A helical minibinder against the transcriptional regulator SarZ

The starting design is an 84-residue minibinder that rests its second and third helices against SarZ, a helix-turn-helix transcriptional regulator from Lactobacillaceae. Nothing here comes from a binding experiment, and every structure and effect is a prediction.

The target sequence, which may be a single domain of the protein, is: MGVDMEKLTGVDSKVCFAIYNANKKFNRFYQNALSSYDLTYPQYIVMVVLWQYAPMTVRELGSHVDLDSGTLTPLLKRLDKKGWITKERSKKDERVVNIGVTDQAKKLEDDICTHVDTCFDILGMSKTQIADSVEVIDNILDKLDKVDTKKIKDAK

The starting binder is: MTPEELADRYKAELEEYLRSNPPPLTPEEREQALRDLLAAMAEHMAVWGKYMAAEDDEEAASYLREYQVLDARADLLLAIYKNQ

Target residues are always identified as such below, and all others belong to the binder. Along helix 2, Leu34, Leu38 and Met41 gather around target Phe17, while Met41 and Met45 lie against target Tyr20 and His44 hydrogen-bonds to it. Farther on, Trp48 and Met52 meet target Pro42, and Tyr51 rests on target Thr40. From helix 3, Tyr67 hydrogen-bonds to target Asn27, Asp71 and Asp75 form salt bridges with target Lys24 and Arg28, and Tyr81 leans on target Phe17. Each mutant is built from the best design so far and compared with it.

Leu38→Phe appears inconsequential for predicted binding. The leucine in helix 2 touches target Met5, Leu8 and Phe17, whereas the phenylalanine lies against target Val11. One hydrophobic contact seems to stand in for another, and the starting design is retained.

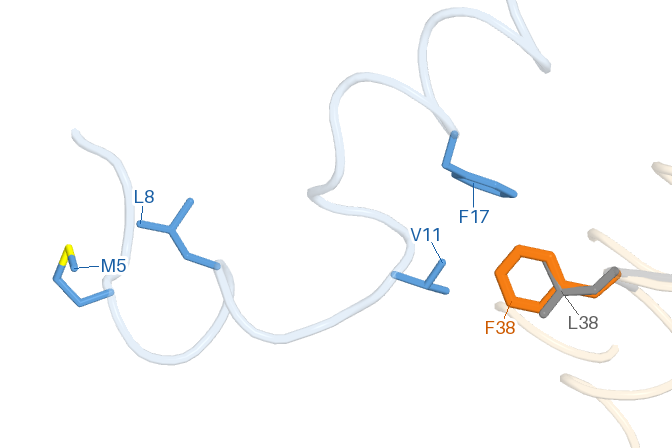
Leu38→Phe, with the old side chain in gray, the new one in orange, and target Met5, Leu8, Val11 and Phe17 in blue. Throughout, dashed lines are the polar contacts of just the one model drawn; some don't hold up in repeat predictions, and the text doesn't count them.

Consider Asp71→Gln, which is expected to worsen binding. The aspartate pairs with target Lys24 and Arg28 and also makes a backbone hydrogen bond with that lysine. The mutant cannot be placed reliably on the target, so its contacts are unknown, but removing a negative charge from between two basic side chains is a plausible cost. Asp71 stays.

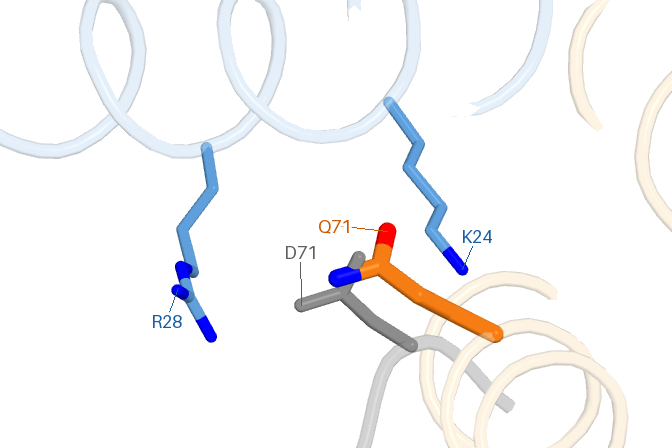
Asp71→Gln beside target Lys24 and Arg28.

With Leu34→Glu and Tyr67→Thr introduced, the computed affinity holds steady. Glu34 gives up the leucine's contact with target Phe17, but touches target Val11 and hydrogen-bonds to its backbone. The short Thr67 loses the hydrogen bond to target Asn27 and finds no lasting partner. Elsewhere, Tyr81 reaches target Asp12 and Asp71 loses its backbone hydrogen bond. Gains and losses may cancel, and neither substitution is kept.

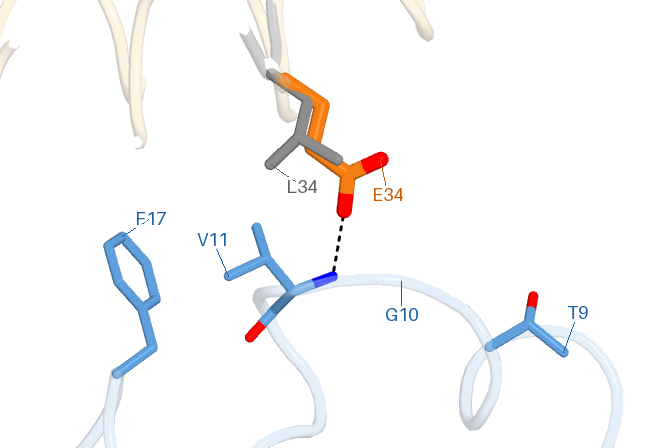
Leu34→Glu with target Thr9, Gly10, Val11 and Phe17.

The pair Asp57→Glu and Lys82→Gly appears beneficial to modelled binding. Near the start of helix 3, Asp57 only grazes target Arg78 and Lys82. Glutamate, longer by a methylene group, lies against both and forms a salt bridge with the lysine. The binder's own Lys82 merely brushes target Asn21, and glycine makes no regular contact. The longer reach of the acid is the likelier explanation, although the two changes are not separated. Both are carried forward.

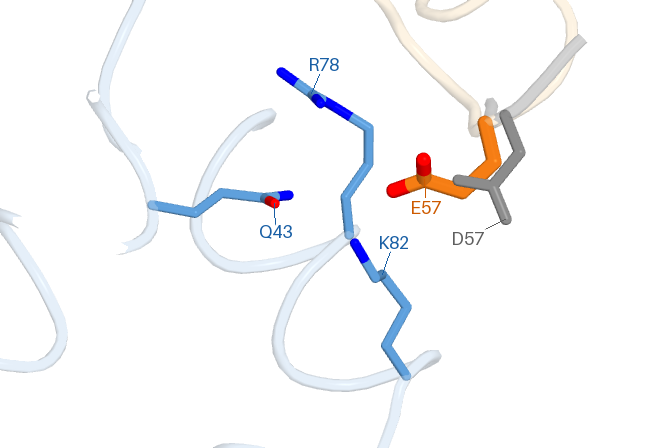
Asp57→Glu with target Gln43, Arg78 and Lys82.

Consider Leu78→Phe, which is predicted to leave binding alone. This helix 3 leucine touches target Phe17, and the ring extends the contact to target Tyr20 and Asn21, while Leu34 picks up target Met5. The broader contact brings no evident advantage, so leucine remains.

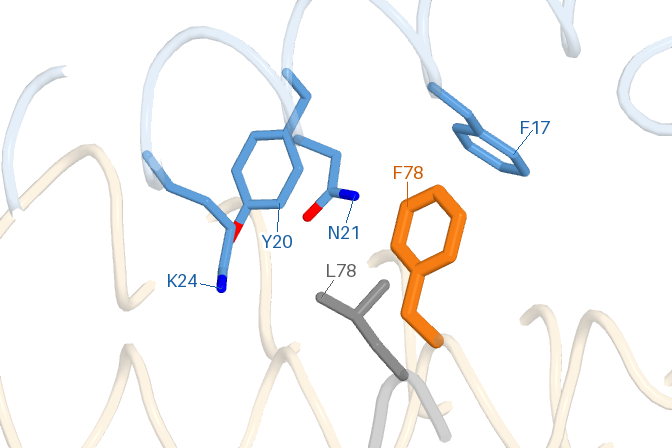
Leu78→Phe with target Phe17, Tyr20, Asn21 and Lys24.

With His44→Leu and Asp71→Asn introduced, the predicted affinity falls sharply. No dependable arrangement of the complex emerges, but leucine cannot reproduce the histidine's hydrogen bond to target Tyr20, and neutral asparagine cannot form salt bridges with target Lys24 and Arg28. Either loss, or both, could be responsible. The mutant is set aside.

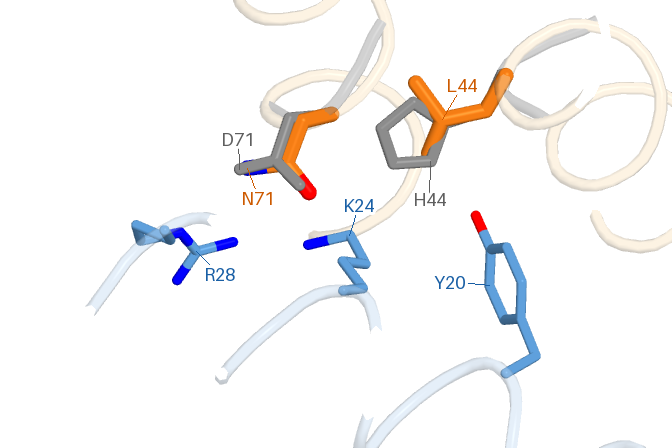
His44→Leu and Asp71→Asn, laid onto the earlier design's pose, with target Tyr20, Lys24 and Arg28.

Leu34→Val together with Leu64→Met appears beneficial to predicted binding. In the best design so far, Leu34 lies on target Val11, whereas the smaller, branched valine settles against target Thr9 and Phe17. Position 64 in helix 3 only skims target Gln31 with either side chain. Other contacts shift as well: Ala74 gains target Tyr20, and Leu78 gains target Tyr20 and Asn21. Meanwhile Tyr51 loses a hydrogen bond to target Thr40, and Met52 loses its contacts with target Leu67 and Arg78. The benefit may come from this reseating of the helices, and cannot be assigned to either substitution alone. Both are kept.

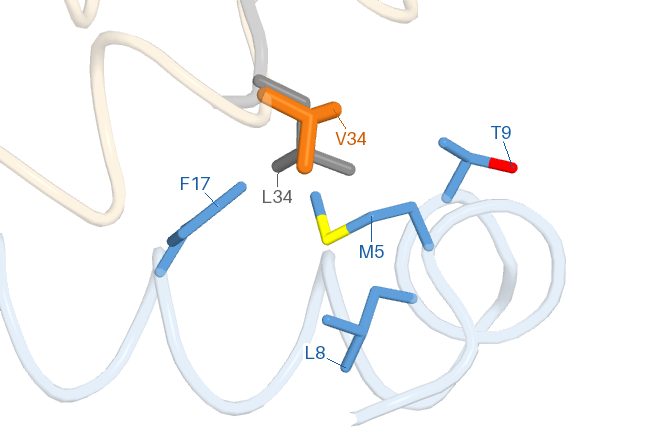
Leu34→Val, with the earlier binder laid onto the new pose, near target Met5, Leu8, Thr9 and Phe17.

Consider Ala54→Gly with Ala60→Leu, a combination expected to weaken binding. Position 54, in the loop between helices 2 and 3, stays at the fringe of target Pro74 and Arg78. Leu60 comes up against that arginine, which the alanine scarcely reaches. Glu57 loses the salt bridge it has by now formed with target Arg78, along with its packing against target Lys82, and Val34 leaves target Thr9, though Met41 gains target Cys16. The leucine may disturb the charged cluster, or the glycine may loosen the loop. Neither is adopted.

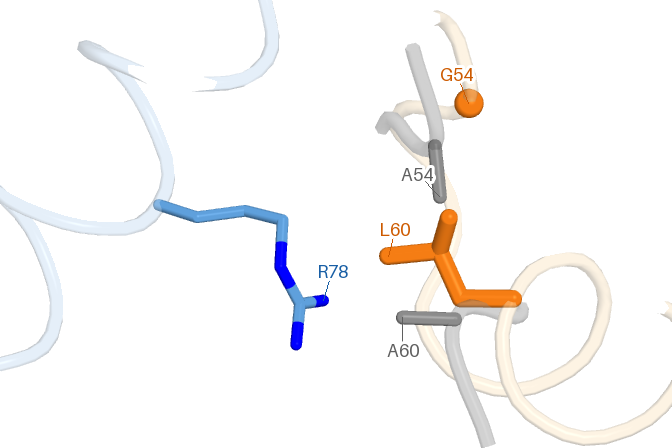
Ala54→Gly and Ala60→Leu beside target Arg78.

With Arg35→Met and Asp56→Glu introduced, the modelled affinity is essentially unchanged. In helix 2, Met35 loses the arginine's contact with target Met5, and Val34 parts from target Thr9. In the loop, where Asp56 hardly reaches target Arg78, Glu56 forms salt bridges with target Lys77 and Lys81. These ion pairs may be worth little in competition with water, or may just offset the lost packing. The best design so far stands.

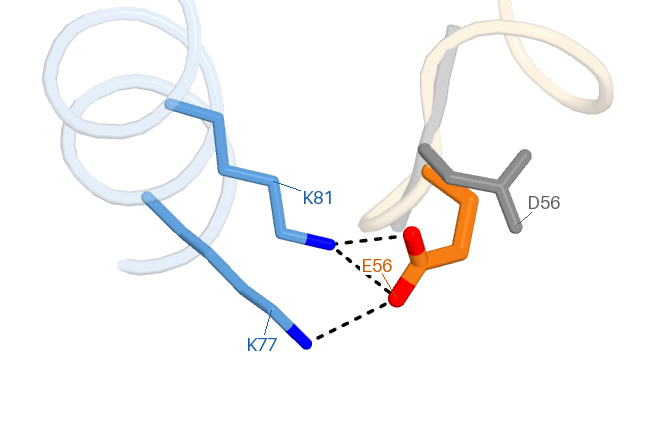
Asp56→Glu with target Lys77 and Lys81.

Met41→His combined with Asp71→Glu appears highly detrimental to predicted binding. The mutant's placement is too uncertain for its contacts to be read. Histidine puts a rigid, polar ring where flexible methionine fits against target Phe17 and Tyr20. Glutamate keeps the charge facing target Lys24 and Arg28 but holds it farther from the backbone. Either could spoil the fit, and both are discarded.

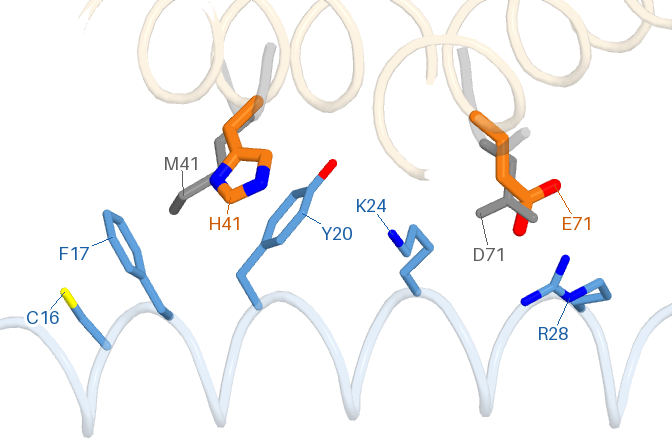
Met41→His and Asp71→Glu with target Cys16, Phe17, Tyr20, Lys24 and Arg28.

Consider Glu57→Arg with Tyr81→Phe, which is computed to worsen binding greatly. Arg57 forfeits the salt bridges to target Arg78 and Lys82 and makes no stable contact, while Phe81 still rests on target Phe17. Glu55 gains contact with target Lys77, and Asp71 loses its backbone hydrogen bond. Reversing the charge beside a basic patch is the most natural explanation, though the missing tyrosine hydroxyl may contribute. Glu57 and Tyr81 remain.

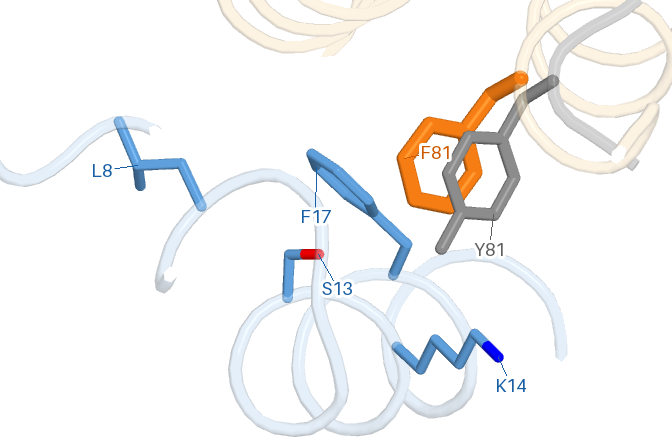
Tyr81→Phe with target Leu8, Ser13, Lys14 and Phe17.

With Tyr51→Lys and Met64→Tyr introduced, the expected affinity drops steeply. Tyr51 lies on target Thr40 and hydrogen-bonds to target Gln31. Lysine does neither, and only approaches the like-charged target Arg78. Position 64 remains in marginal contact with target Gln31. The contacts point to the loss of the ring at position 51, without excluding a cost from the bulkier Tyr64. The pair is dropped.

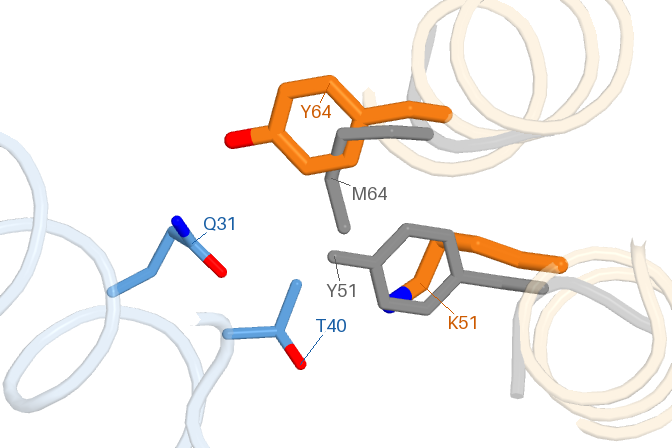
Tyr51→Lys and Met64→Tyr with target Gln31 and Thr40.

The helix 2 pair Glu31→Tyr and Ala53→Leu appears detrimental to modelled binding. Tyr31 removes a negative charge from the neighborhood of target Glu6 and lies against target Met5 and Leu8, which looks favorable. Leu53, like the alanine, only brushes target Gly70, Thr71 and Pro74. These local contacts do not explain the decline, though Val34 loses target Thr9 and Leu78 loses target Tyr20. Neither substitution is retained.

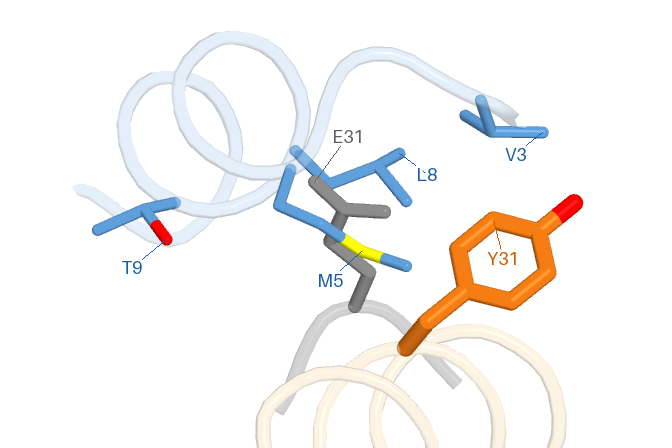
Glu31→Tyr with target Val3, Met5, Leu8 and Thr9.

Consider His44→Met, which is predicted to weaken binding severely. Methionine still touches target Lys24, but loses both the hydrogen bond to target Tyr20 and the packing against it. Met45, Ala74 and Leu78 also part from that tyrosine. Since this is a lone substitution, the loss traces to position 44. The histidine probably holds the target ring where its neighbors can enclose it, a reading that also fits the earlier mutant containing Leu44. His44 stays.

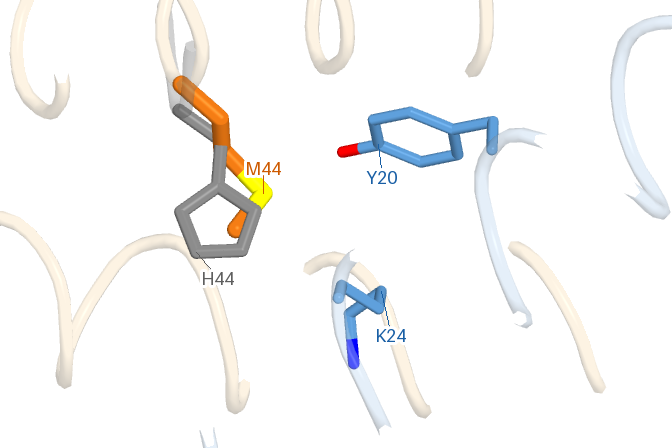
His44→Met with target Tyr20 and Lys24.

With Ala54→Gly and Tyr67→Ile introduced, the computed affinity falls. Gly54 gains a backbone hydrogen bond with target Arg78, while Ile67 loses the tyrosine's light contact with target Lys24 and Asn27. Met45 and Leu78 slip off target Tyr20, and Asp71 exchanges its backbone hydrogen bond to target Lys24 for packing. Both mutants containing Gly54 fare worse, which suggests a cost of loop flexibility, but neither isolates it. This pair is also left behind.

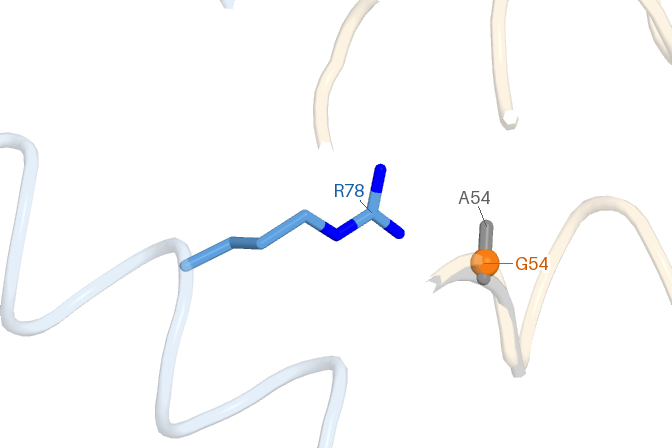
Ala54→Gly beside target Arg78.

Tyr51→Trp appears beneficial to predicted binding. The tyrosine's hydrogen bond to target Gln31 disappears, but the larger indole spreads over target Gln31, Thr40 and Pro42, where the old ring covers only the threonine. The wider aromatic surface seems to outweigh both that lost bond and the loss of packing between Glu57 and target Lys82. The substitution is kept.

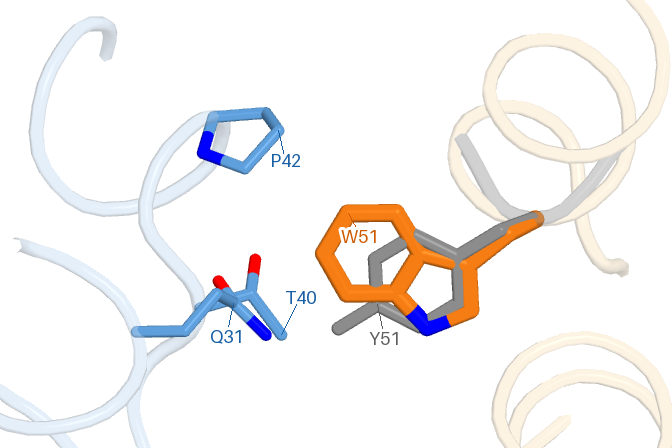
Tyr51→Trp with target Gln31, Thr40 and Pro42.

This mutant is the best design overall, carrying Leu34→Val, Tyr51→Trp, Asp57→Glu, Leu64→Met and Lys82→Gly. Its interface is modelled with confidence, and it is predicted to bind far better than the starting design.

Its sequence is: MTPEELADRYKAELEEYLRSNPPPLTPEEREQAVRDLLAAMAEHMAVWGKWMAAEDEEEAASYMREYQVLDARADLLLAIYGNQ

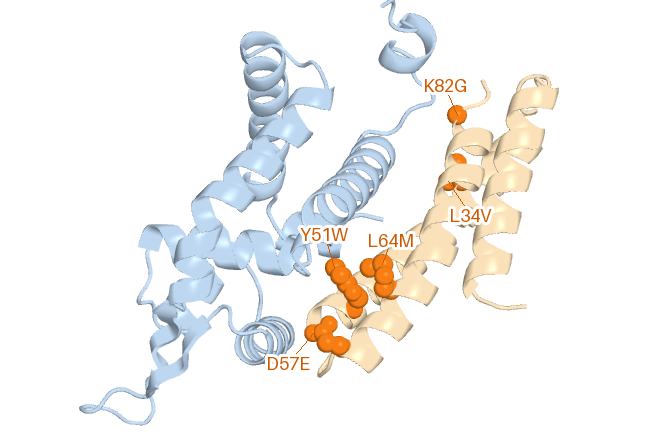
The whole final complex, with the target in pale blue, the binder in pale orange, and the side chains that differ from the start as orange spheres.

The predictions favor a binder that surrounds target Phe17 and Tyr20 with largely hydrophobic side chains. Val34, Leu37, Leu38, Met41 and Tyr81 meet the first ring, and Met41, Met45, Ala74 and Leu78 meet the second, with His44 supplying a hydrogen bond to the target tyrosine. Around target Pro42 they favor broad nonpolar surfaces, provided by Trp48, Met52 and a tryptophan in preference to tyrosine at position 51. The target's basic patches call for acids of suitable reach: Asp71 and Asp75 for target Lys24 and Arg28, Glu55 for target Lys77, and Glu57 for target Arg78 and Lys82.

The clearest things to avoid are the loss of His44 and the neutralization of Asp71. Paired substitutions also argue, less directly, against positive charge at positions 51 and 57, a polar ring at 41 and glycine at 54. Enlarging Leu38 or Leu78 to phenylalanine brings no predicted gain, and new contacts at the rim seem to offer little when the established packing and salt bridges give way.